Q: The target is a Catovirus protein containing a translation initiation factor IF2/IF5 homologous superfamily domain.

Target sequence: MINIRGTILNNDNDPFYRYKMHKPILVNCKNFIAFENIDTVLKDLNREKKLFISFLKINMGINIISKNDLILFPKNIINDELMNSIYKFIEQHVLCPNCKLPETILKNNNIVCNCCCYSGKANIIAIK

Starting nanobody, numbered sequentially: EVQLVESGGGLVQAGGSLRLSCVASGIIVEDDPLAWYRQPPGNERDWVATIDGDTLYYADSVKGRFTVSRDNAKNTLYLQMNSLEPEDTATYYCWDYDNFIWGQGTLVTVSS

Structure prediction before any mutation:
Amino acid sequence: MINIRGTILNNDNDPFYRYKMHKPILVNCKNFIAFENIDTVLKDLNREKKLFISFLKINMGINIISKNDLILFPKNIINDELMNSIYKFIEQHVLCPNCKLPETILKNNNIVCNCCCYSGKANIIAIK
Amino acid sequence: EVQLVESGGGLVQAGGSLRLSCVASGIIVEDDPLAWYRQPPGNERDWVATIDGDTLYYADSVKGRFTVSRDNAKNTLYLQMNSLEPEDTATYYCWDYDNFIWGQGTLVTVSS
Repeated sequence: MINIRGTILNNDNDPFYRYKMHKPILVNCKNFIAFENIDTVLKDLNREKKLFISFLKINMGINIISKNDLILFPKNIINDELMNSIYKFIEQHVLCPNCKLPETILKNNNIVCNCCCYSGKANIIAIK
Repeated sequence: EVQLVESGGGLVQAGGSLRLSCVASGIIVEDDPLAWYRQPPGNERDWVATIDGDTLYYADSVKGRFTVSRDNAKNTLYLQMNSLEPEDTATYYCWDYDNFIWGQGTLVTVSS
């Protein structure tokens, strides 16, 4: 489990931060990278897979392929680049813009925070 | 031609144990990342465990209960399943990431 933060900075090991997600499991294969626990991670973030994949395609400029119920990432990326893009997704689409906590849902392109009652337009990259 | 053949499924009581085997031909199991997946009745396939070289990965739902391993001399992938629960009832599949090959599956039924 790792902390749900918008960066990979120093607070990733804070044991008192209550908002945890499963660590992404990335398997390096001959021709692709497989993200095996993507559904578990997205459940931790309370976000849809379609939004997440669209974000990664645009943010990293990569082609992501769905085959045999697997989501396949191109081999030319490294795991750290993928992790940095996941943290950027959390910052832009998961964390409340006001209180910075991930107690949020996405409704009609608005972030709704259950902690501080913020409700407003998310800075969301358009889904293609 | 690459082929994966699963075996060892059956009916077992909750709390019991079972070992599944996946015999490979056309590949060397030591060289390829390999996985176990399962498909519960009426549901999509779920990832269970992966072996990639010396690295082992497990889905959260099976951690501490299931162990993936291989026997390179027999060219066989194993899944040791302990403390089985009714939710573990599924058809279990062996998967080769590099060749995109599934086996035919072996059914595990866990009764309460």

A: All structures here, and all gains and losses in binding, are computed rather than measured.

Q: What happens when the binder's tyrosine 97 goes to threonine and phenylalanine 100 to isoleucine?

A: Computed binding goes down sharply, with no reliable pose. In the starting design, CDR3's Tyr97 lies against the target's Val27, Cys29, Phe32, Ala34 and Glu36, and hydrogen-bonds to that glutamate. Binder Phe100 meets target Phe32, Lys67 and Leu72. Shorter, branched side chains probably cannot span these surfaces. The start remains the working design.

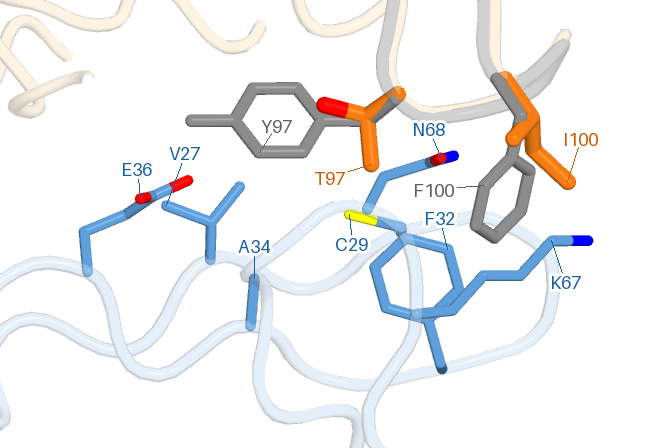
Tyrosine 97 to threonine and phenylalanine 100 to isoleucine, overlaid on the earlier pose near target Phe32, Glu36 and Lys67, with old side chains gray, new ones orange and target residues blue. The close-ups each come from a single predicted structure, whose polar contacts are dashed; the text follows the consensus of the predictions, so the two can differ.

Q: And proline 33 to alanine with tyrosine 57 to glutamine?

A: This variant is inferior by the score. In CDR2, Tyr57 rests on the target's Ile25 and Val27, whereas glutamine hydrogen-bonds to the backbone of target Asn28. Ala33, in CDR1, only grazes the target, as proline does. The binder shifts, gaining some hydrogen bonds but losing the one from its Asp60 to target His22. The new polar contacts apparently do not repay the losses.

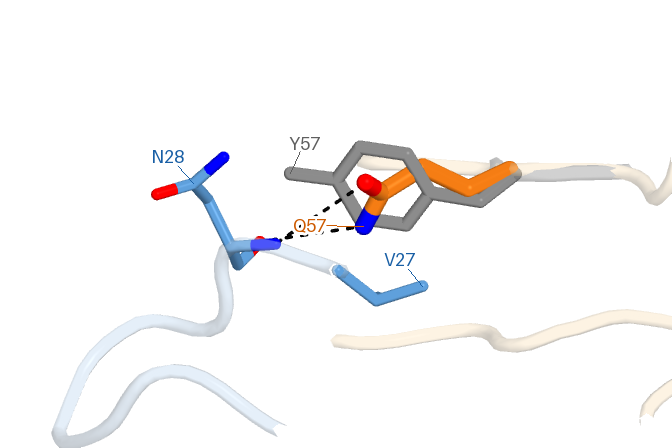
Tyrosine 57 to glutamine near target Val27 and Asn28, with the old binder overlaid on the new pose.

Q: What about aspartate 52 to glutamate and tyrosine 57 to lysine?

A: The pair is predicted to impair binding. Where CDR2's Asp52 only brushes target Val27 and Asn28, the longer glutamate lies against both and hydrogen-bonds to Asn28. Lys57 keeps target Ile25 and bonds to the Leu26 backbone, but gives up Val27. An aromatic ring on these greasy residues may be worth more than added hydrogen bonds.

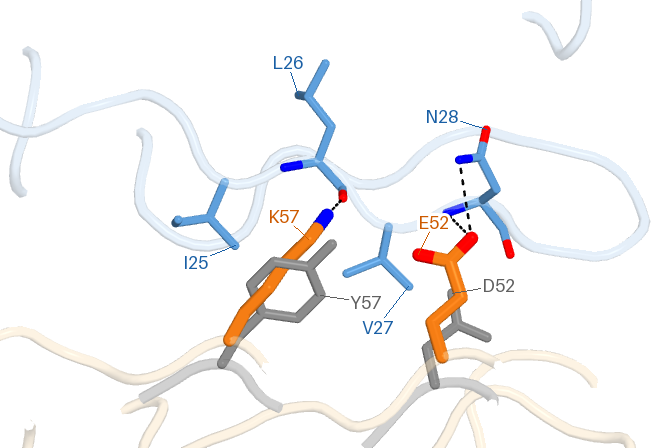
Aspartate 52 to glutamate and tyrosine 57 to lysine, beside target Ile25, Leu26, Val27 and Asn28.

Q: Aspartate 52 to proline, with tyrosine 97 to glycine?

A: The variant is far inferior by the score and cannot be placed with confidence. Glycine removes the whole side chain that reaches target Phe32 and Glu36, while proline may distort CDR2 near target Val27.

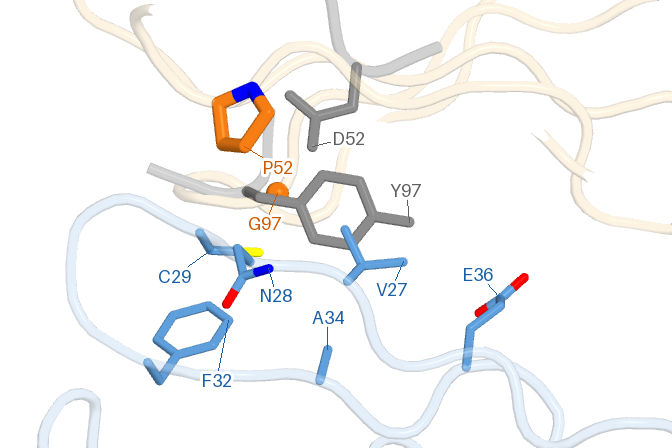
Aspartate 52 to proline and tyrosine 97 to glycine, near target Val27, Phe32 and Glu36.

Q: How do threonine 50 to phenylalanine and phenylalanine 100 to tyrosine fare?

A: Computed binding drops steeply, and the pose is uncertain. CDR2's small Thr50 sits against target Val27, where a ring may not fit. Tyrosine at 100 brings a hydroxyl to a largely nonpolar contact. Either could be responsible.

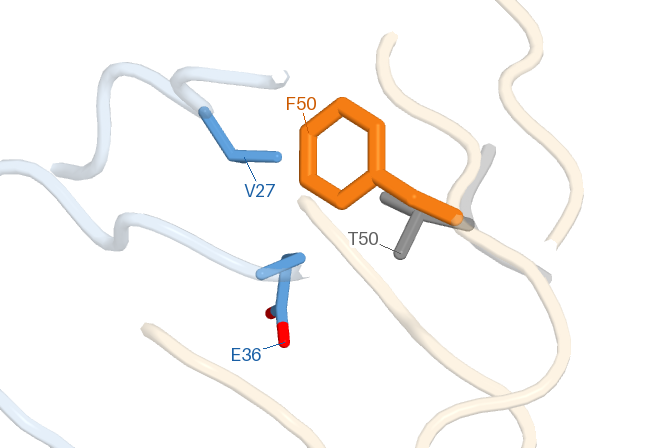
Threonine 50 to phenylalanine, overlaid on the earlier pose near target Val27 and Glu36.

Q: Proline 33 to glutamate and tyrosine 97 to proline?

A: These are predicted to impair binding severely, leaving no dependable pose. Proline at 97 offers neither ring nor hydroxyl and constrains the CDR3 backbone. Glu33 puts a charge where the binder previously just skims target Val27 and Asn28.

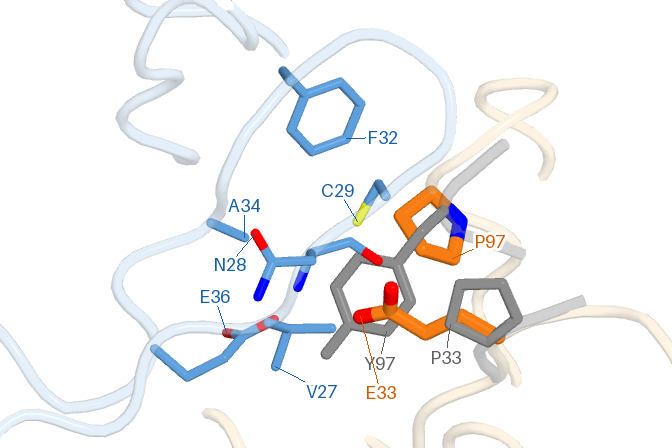
Proline 33 to glutamate and tyrosine 97 to proline, overlaid on the earlier pose near target Val27, Asn28 and Glu36.

Q: What follows from glutamate 30 to aspartate with proline 33 to alanine?

A: Computed binding goes down a long way, without a trustworthy pose. The binder's Glu30 has no lasting target contact and Pro33 has little, so contacts do not explain this. A change in CDR1's shape is one possibility.

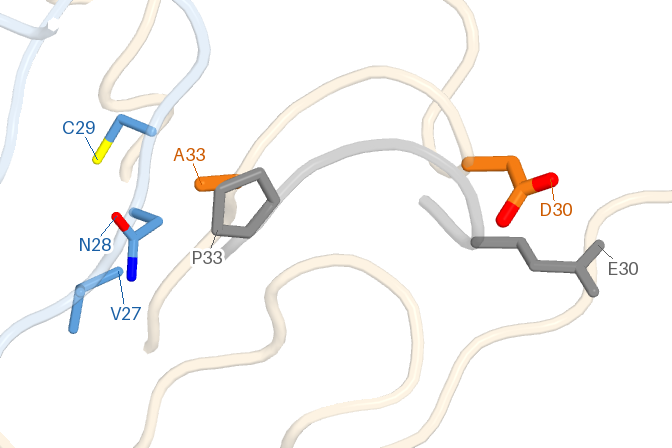
Glutamate 30 to aspartate and proline 33 to alanine, with target Val27, Asn28 and Cys29.

Q: And tyrosine 97 to tryptophan plus aspartate 98 to serine?

A: By the score this is much inferior, and its placement is unreliable. Tryptophan is aromatic but bulkier, and lacks tyrosine's hydroxyl. Asp98, also in CDR3, lies against target Lys30 and hydrogen-bonds to its backbone, which the shorter serine may not manage.

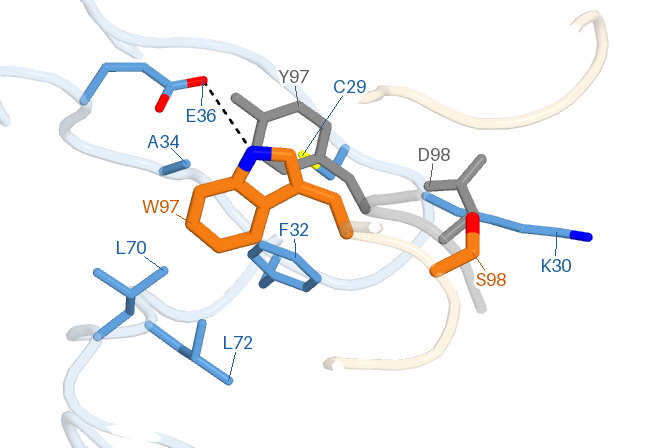
Tyrosine 97 to tryptophan and aspartate 98 to serine, near target Lys30, Phe32 and Glu36.

Q: What about isoleucine 28 to asparagine and phenylalanine 100 to methionine?

A: This pair is predicted to improve binding, and the variant becomes the working design. Met100 keeps the contacts with target Phe32 and Lys67 but lets go of Leu72. Its flexible, nonpolar chain may settle more easily there than a rigid ring. Binder residue 28, in CDR1, makes no steady contact before or after. The contacts show no obvious gain, and neither mutation can be credited alone.

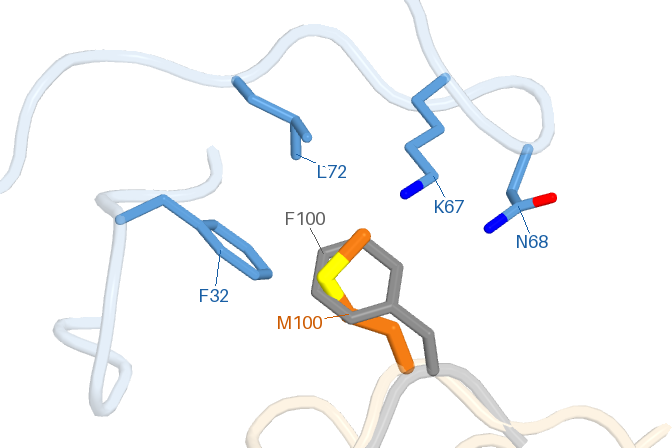
Phenylalanine 100 to methionine, among target Phe32, Lys67, Asn68 and Leu72.

Q: From there, aspartate 52 to asparagine and tyrosine 97 to asparagine?

A: Computed binding falls heavily, and no convincing pose emerges. Asn97 can form hydrogen bonds but is probably too short and polar to cover target Phe32 and Ala34. Asn52 removes a charge from a position only lightly in contact.

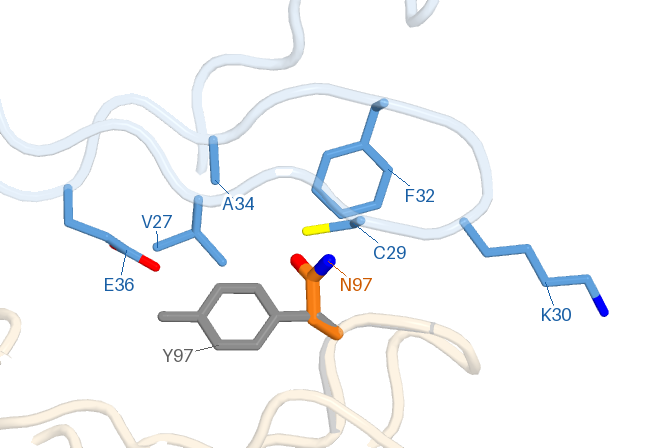
Tyrosine 97 to asparagine, overlaid on the earlier pose near target Phe32, Ala34 and Glu36.

Q: Tyrosine 57 to tryptophan, with methionine 100 to phenylalanine?

A: The variant is markedly inferior by the score, with its pose in doubt. Phe100 restores the original residue, which allows a pose in the starting design. That casts suspicion on Trp57, perhaps too bulky over target Ile25 and Val27, though it is not isolated.

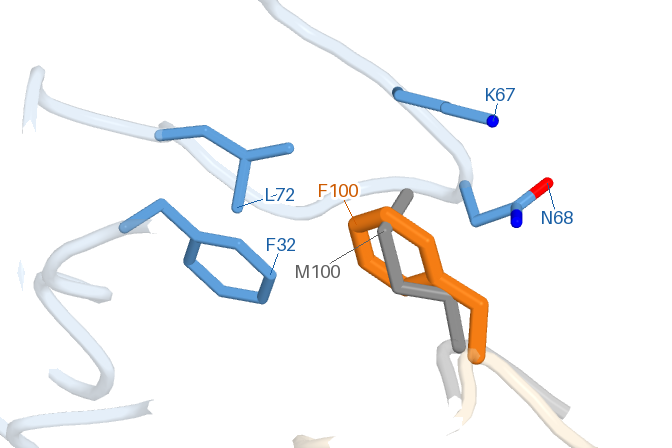
Methionine 100 to phenylalanine, near target Phe32, Lys67 and Leu72.

Q: How about threonine 50 to serine and tyrosine 57 to asparagine?

A: They are predicted to impair binding greatly. Both positions lose target Val27, although Asn57 still touches Ile25. Binder Ser50 and Trp47 gain hydrogen bonds to target Glu36, while binder Tyr37 loses its own. The binder's Asp46 also comes close to the target's Asp39. Reduced nonpolar cover and repulsion between these acids plausibly both contribute.

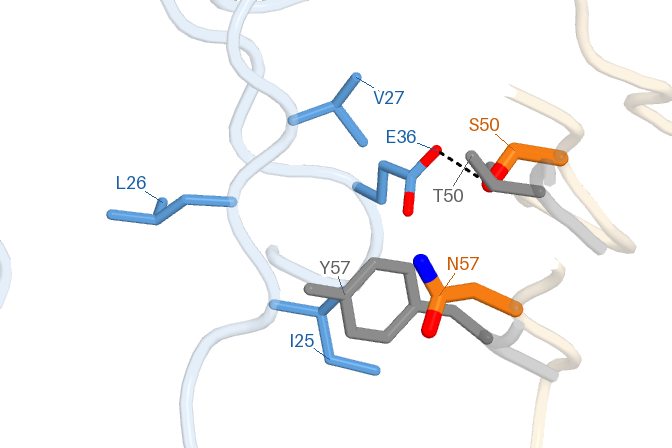
Threonine 50 to serine and tyrosine 57 to asparagine, with target Ile25, Val27 and Glu36.

Q: Tyrosine 97 to isoleucine and aspartate 98 to tyrosine?

A: Computed binding goes far down, with no credible pose. Isoleucine cannot hydrogen-bond to target Glu36 through its side chain, and Tyr98 replaces a small acid beside target Lys30 with a large ring. Moving the tyrosine one place along does not appear to preserve its role.

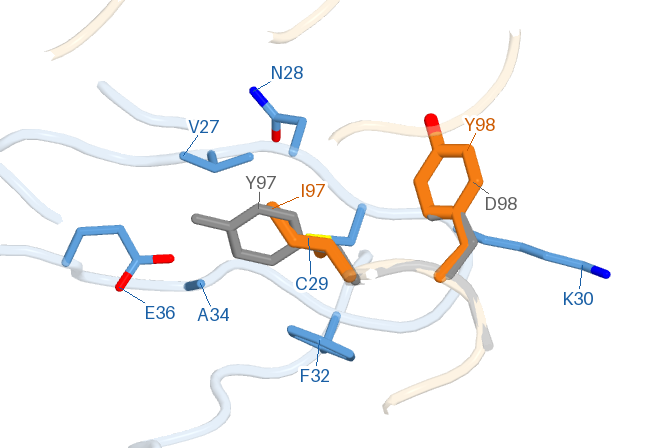
Tyrosine 97 to isoleucine and aspartate 98 to tyrosine, overlaid on the earlier pose near target Lys30, Phe32 and Glu36.

Q: What do proline 33 to threonine and leucine 56 to isoleucine do?

A: This variant is superior by the score and takes over as the working design. Where proline only grazes the target's Val27 and Asn28, Thr33 sits against its Cys29. Binder Thr50 now touches and hydrogen-bonds to target Glu36, and binder Asp52 settles on target Val27, which Tyr97 leaves. Residue 56, in CDR2, stays clear of the target. Threonine may let the loops seat more closely, but an indirect contribution from Ile56 is possible.

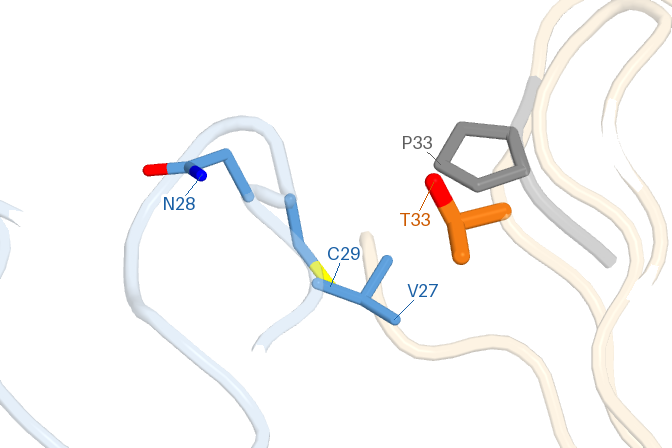
Proline 33 to threonine, beside target Val27, Asn28 and Cys29.

Q: On that design, aspartate 32 to glutamate and tyrosine 57 to leucine?

A: A large drop in computed binding follows, and the pose is unresolved. CDR1's Asp32 forms a salt bridge with target Lys30, and glutamate keeps the charge but changes its reach. Leucine is nonpolar, yet may not cover target Ile25 and Val27 as a flat ring does.

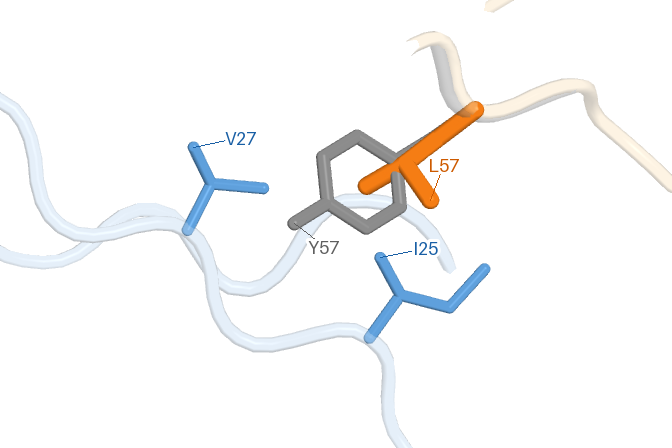
Tyrosine 57 to leucine, overlaid on the earlier pose near target Ile25 and Val27.

Q: Aspartate 31 to asparagine with aspartate 52 to tyrosine?

A: These are predicted to impair binding badly, with no firm placement. CDR1's Asp31 only brushes target Lys30, though its charge may still attract it. Tyr52 may crowd target Val27, which the smaller aspartate already touches.

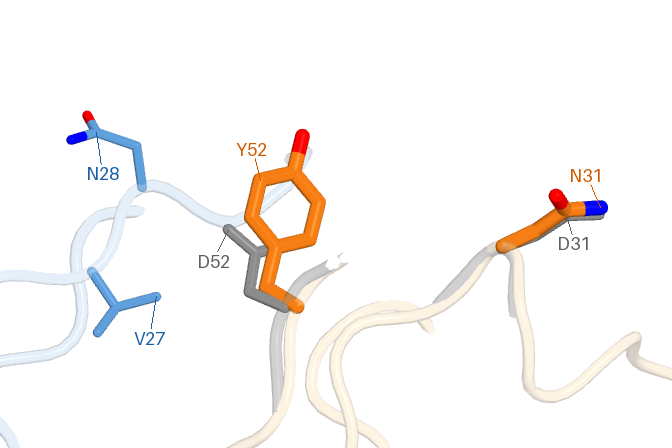
Aspartate 31 to asparagine and aspartate 52 to tyrosine, overlaid on the earlier pose near target Val27 and Asn28.

Q: And aspartate 31 to threonine with aspartate 32 to serine?

A: The result is far inferior by the score. Neither new residue holds a steady target contact, and the salt bridge to target Lys30 disappears. This suggests that small, neutral polar groups cannot replace negative charge here.

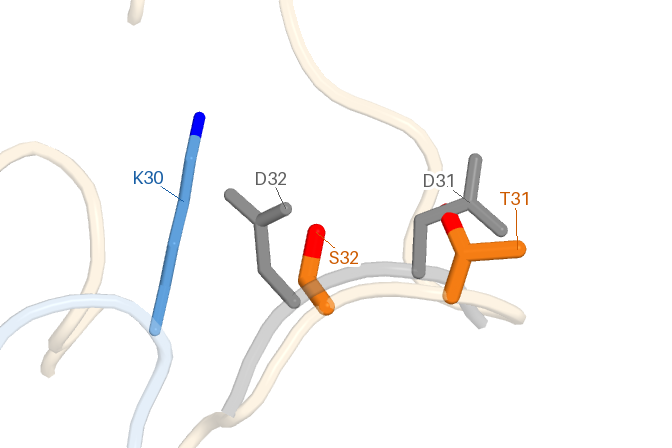
Aspartate 31 to threonine and aspartate 32 to serine, near target Lys30.

Q: Threonine 33 to alanine and methionine 100 to leucine?

A: Computed binding goes down substantially, and the modelled pose is unreliable. Alanine trims the side chain touching target Cys29, while branched leucine may fit against target Phe32 and Lys67 less well than methionine.

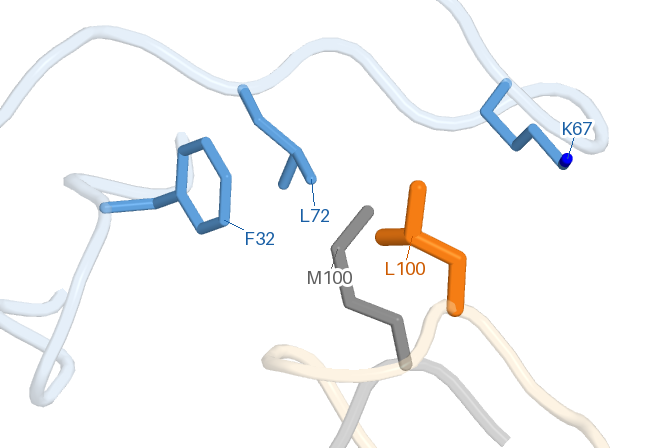
Threonine 33 to alanine and methionine 100 to leucine, with target Phe32, Lys67 and Leu72.

Q: What about tyrosine 57 to leucine and tyrosine 97 to phenylalanine?

A: The pair is predicted to impair binding strongly, again without a dependable pose. Phe97 keeps the ring but lacks the hydroxyl for bonding to target Glu36. Leu57 removes the ring over target Ile25 and Val27 and also features in another poor variant, so the hydroxyl cannot be singled out.

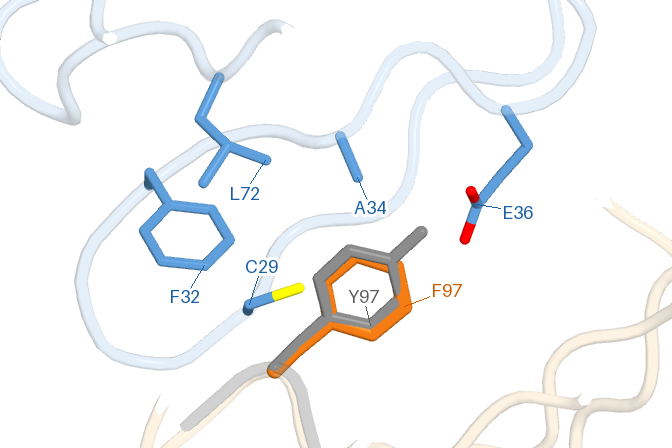
Tyrosine 97 to phenylalanine, overlaid on the earlier pose near target Phe32, Glu36 and Leu72.

Q: Which design comes out best overall?

A: The working design carrying isoleucine 28 to asparagine, proline 33 to threonine, leucine 56 to isoleucine and phenylalanine 100 to methionine. It is far superior to the start by the score, though its predicted interface has only moderate confidence.

Its sequence is: EVQLVESGGGLVQAGGSLRLSCVASGINVEDDTLAWYRQPPGNERDWVATIDGDTIYYADSVKGRFTVSRDNAKNTLYLQMNSLEPEDTATYYCWDYDNMIWGQGTLVTVSS

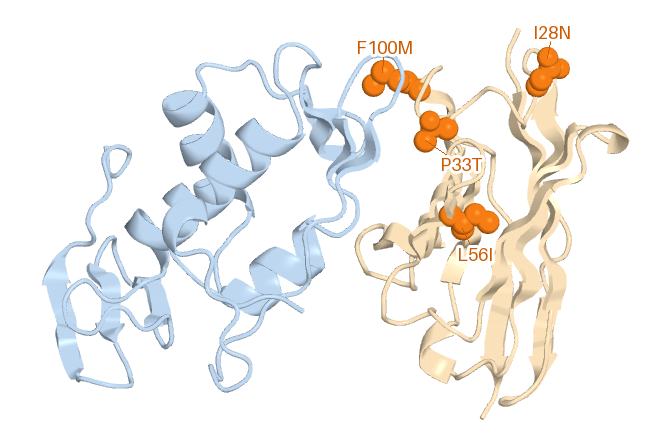
The whole final complex, with the target pale blue, the binder pale orange and side chains that differ from the start as orange spheres.

Q: What does this target want from a binder?

A: The predictions favor tyrosine at binder position 97, covering target Cys29, Phe32, Ala34 and Leu72 while hydrogen-bonding to Glu36, and tyrosine at 57, over target Ile25 and Val27. Every variant replacing either fares worse, though always with a second mutation.

Around them, the predictions favor aspartates at 32 and 98 for target Lys30, flexible methionine at 100 for Phe32 and Lys67, and compact residues elsewhere: Thr33 on Cys29, Thr50 on Glu36 and Asp52 on Val27. The binder's framework, never mutated, contributes too. Its Tyr37 bonds to target Glu36, Trp47 rests on Ile25, Asp60 bonds to His22, and Trp102 joins CDR3's Trp95 on Leu70.

The predictions argue against trading nonpolar cover for extra hydrogen bonds, placing bulky rings at 50 or 52, removing the acids near target Lys30, and bringing an acid close to target Asp39.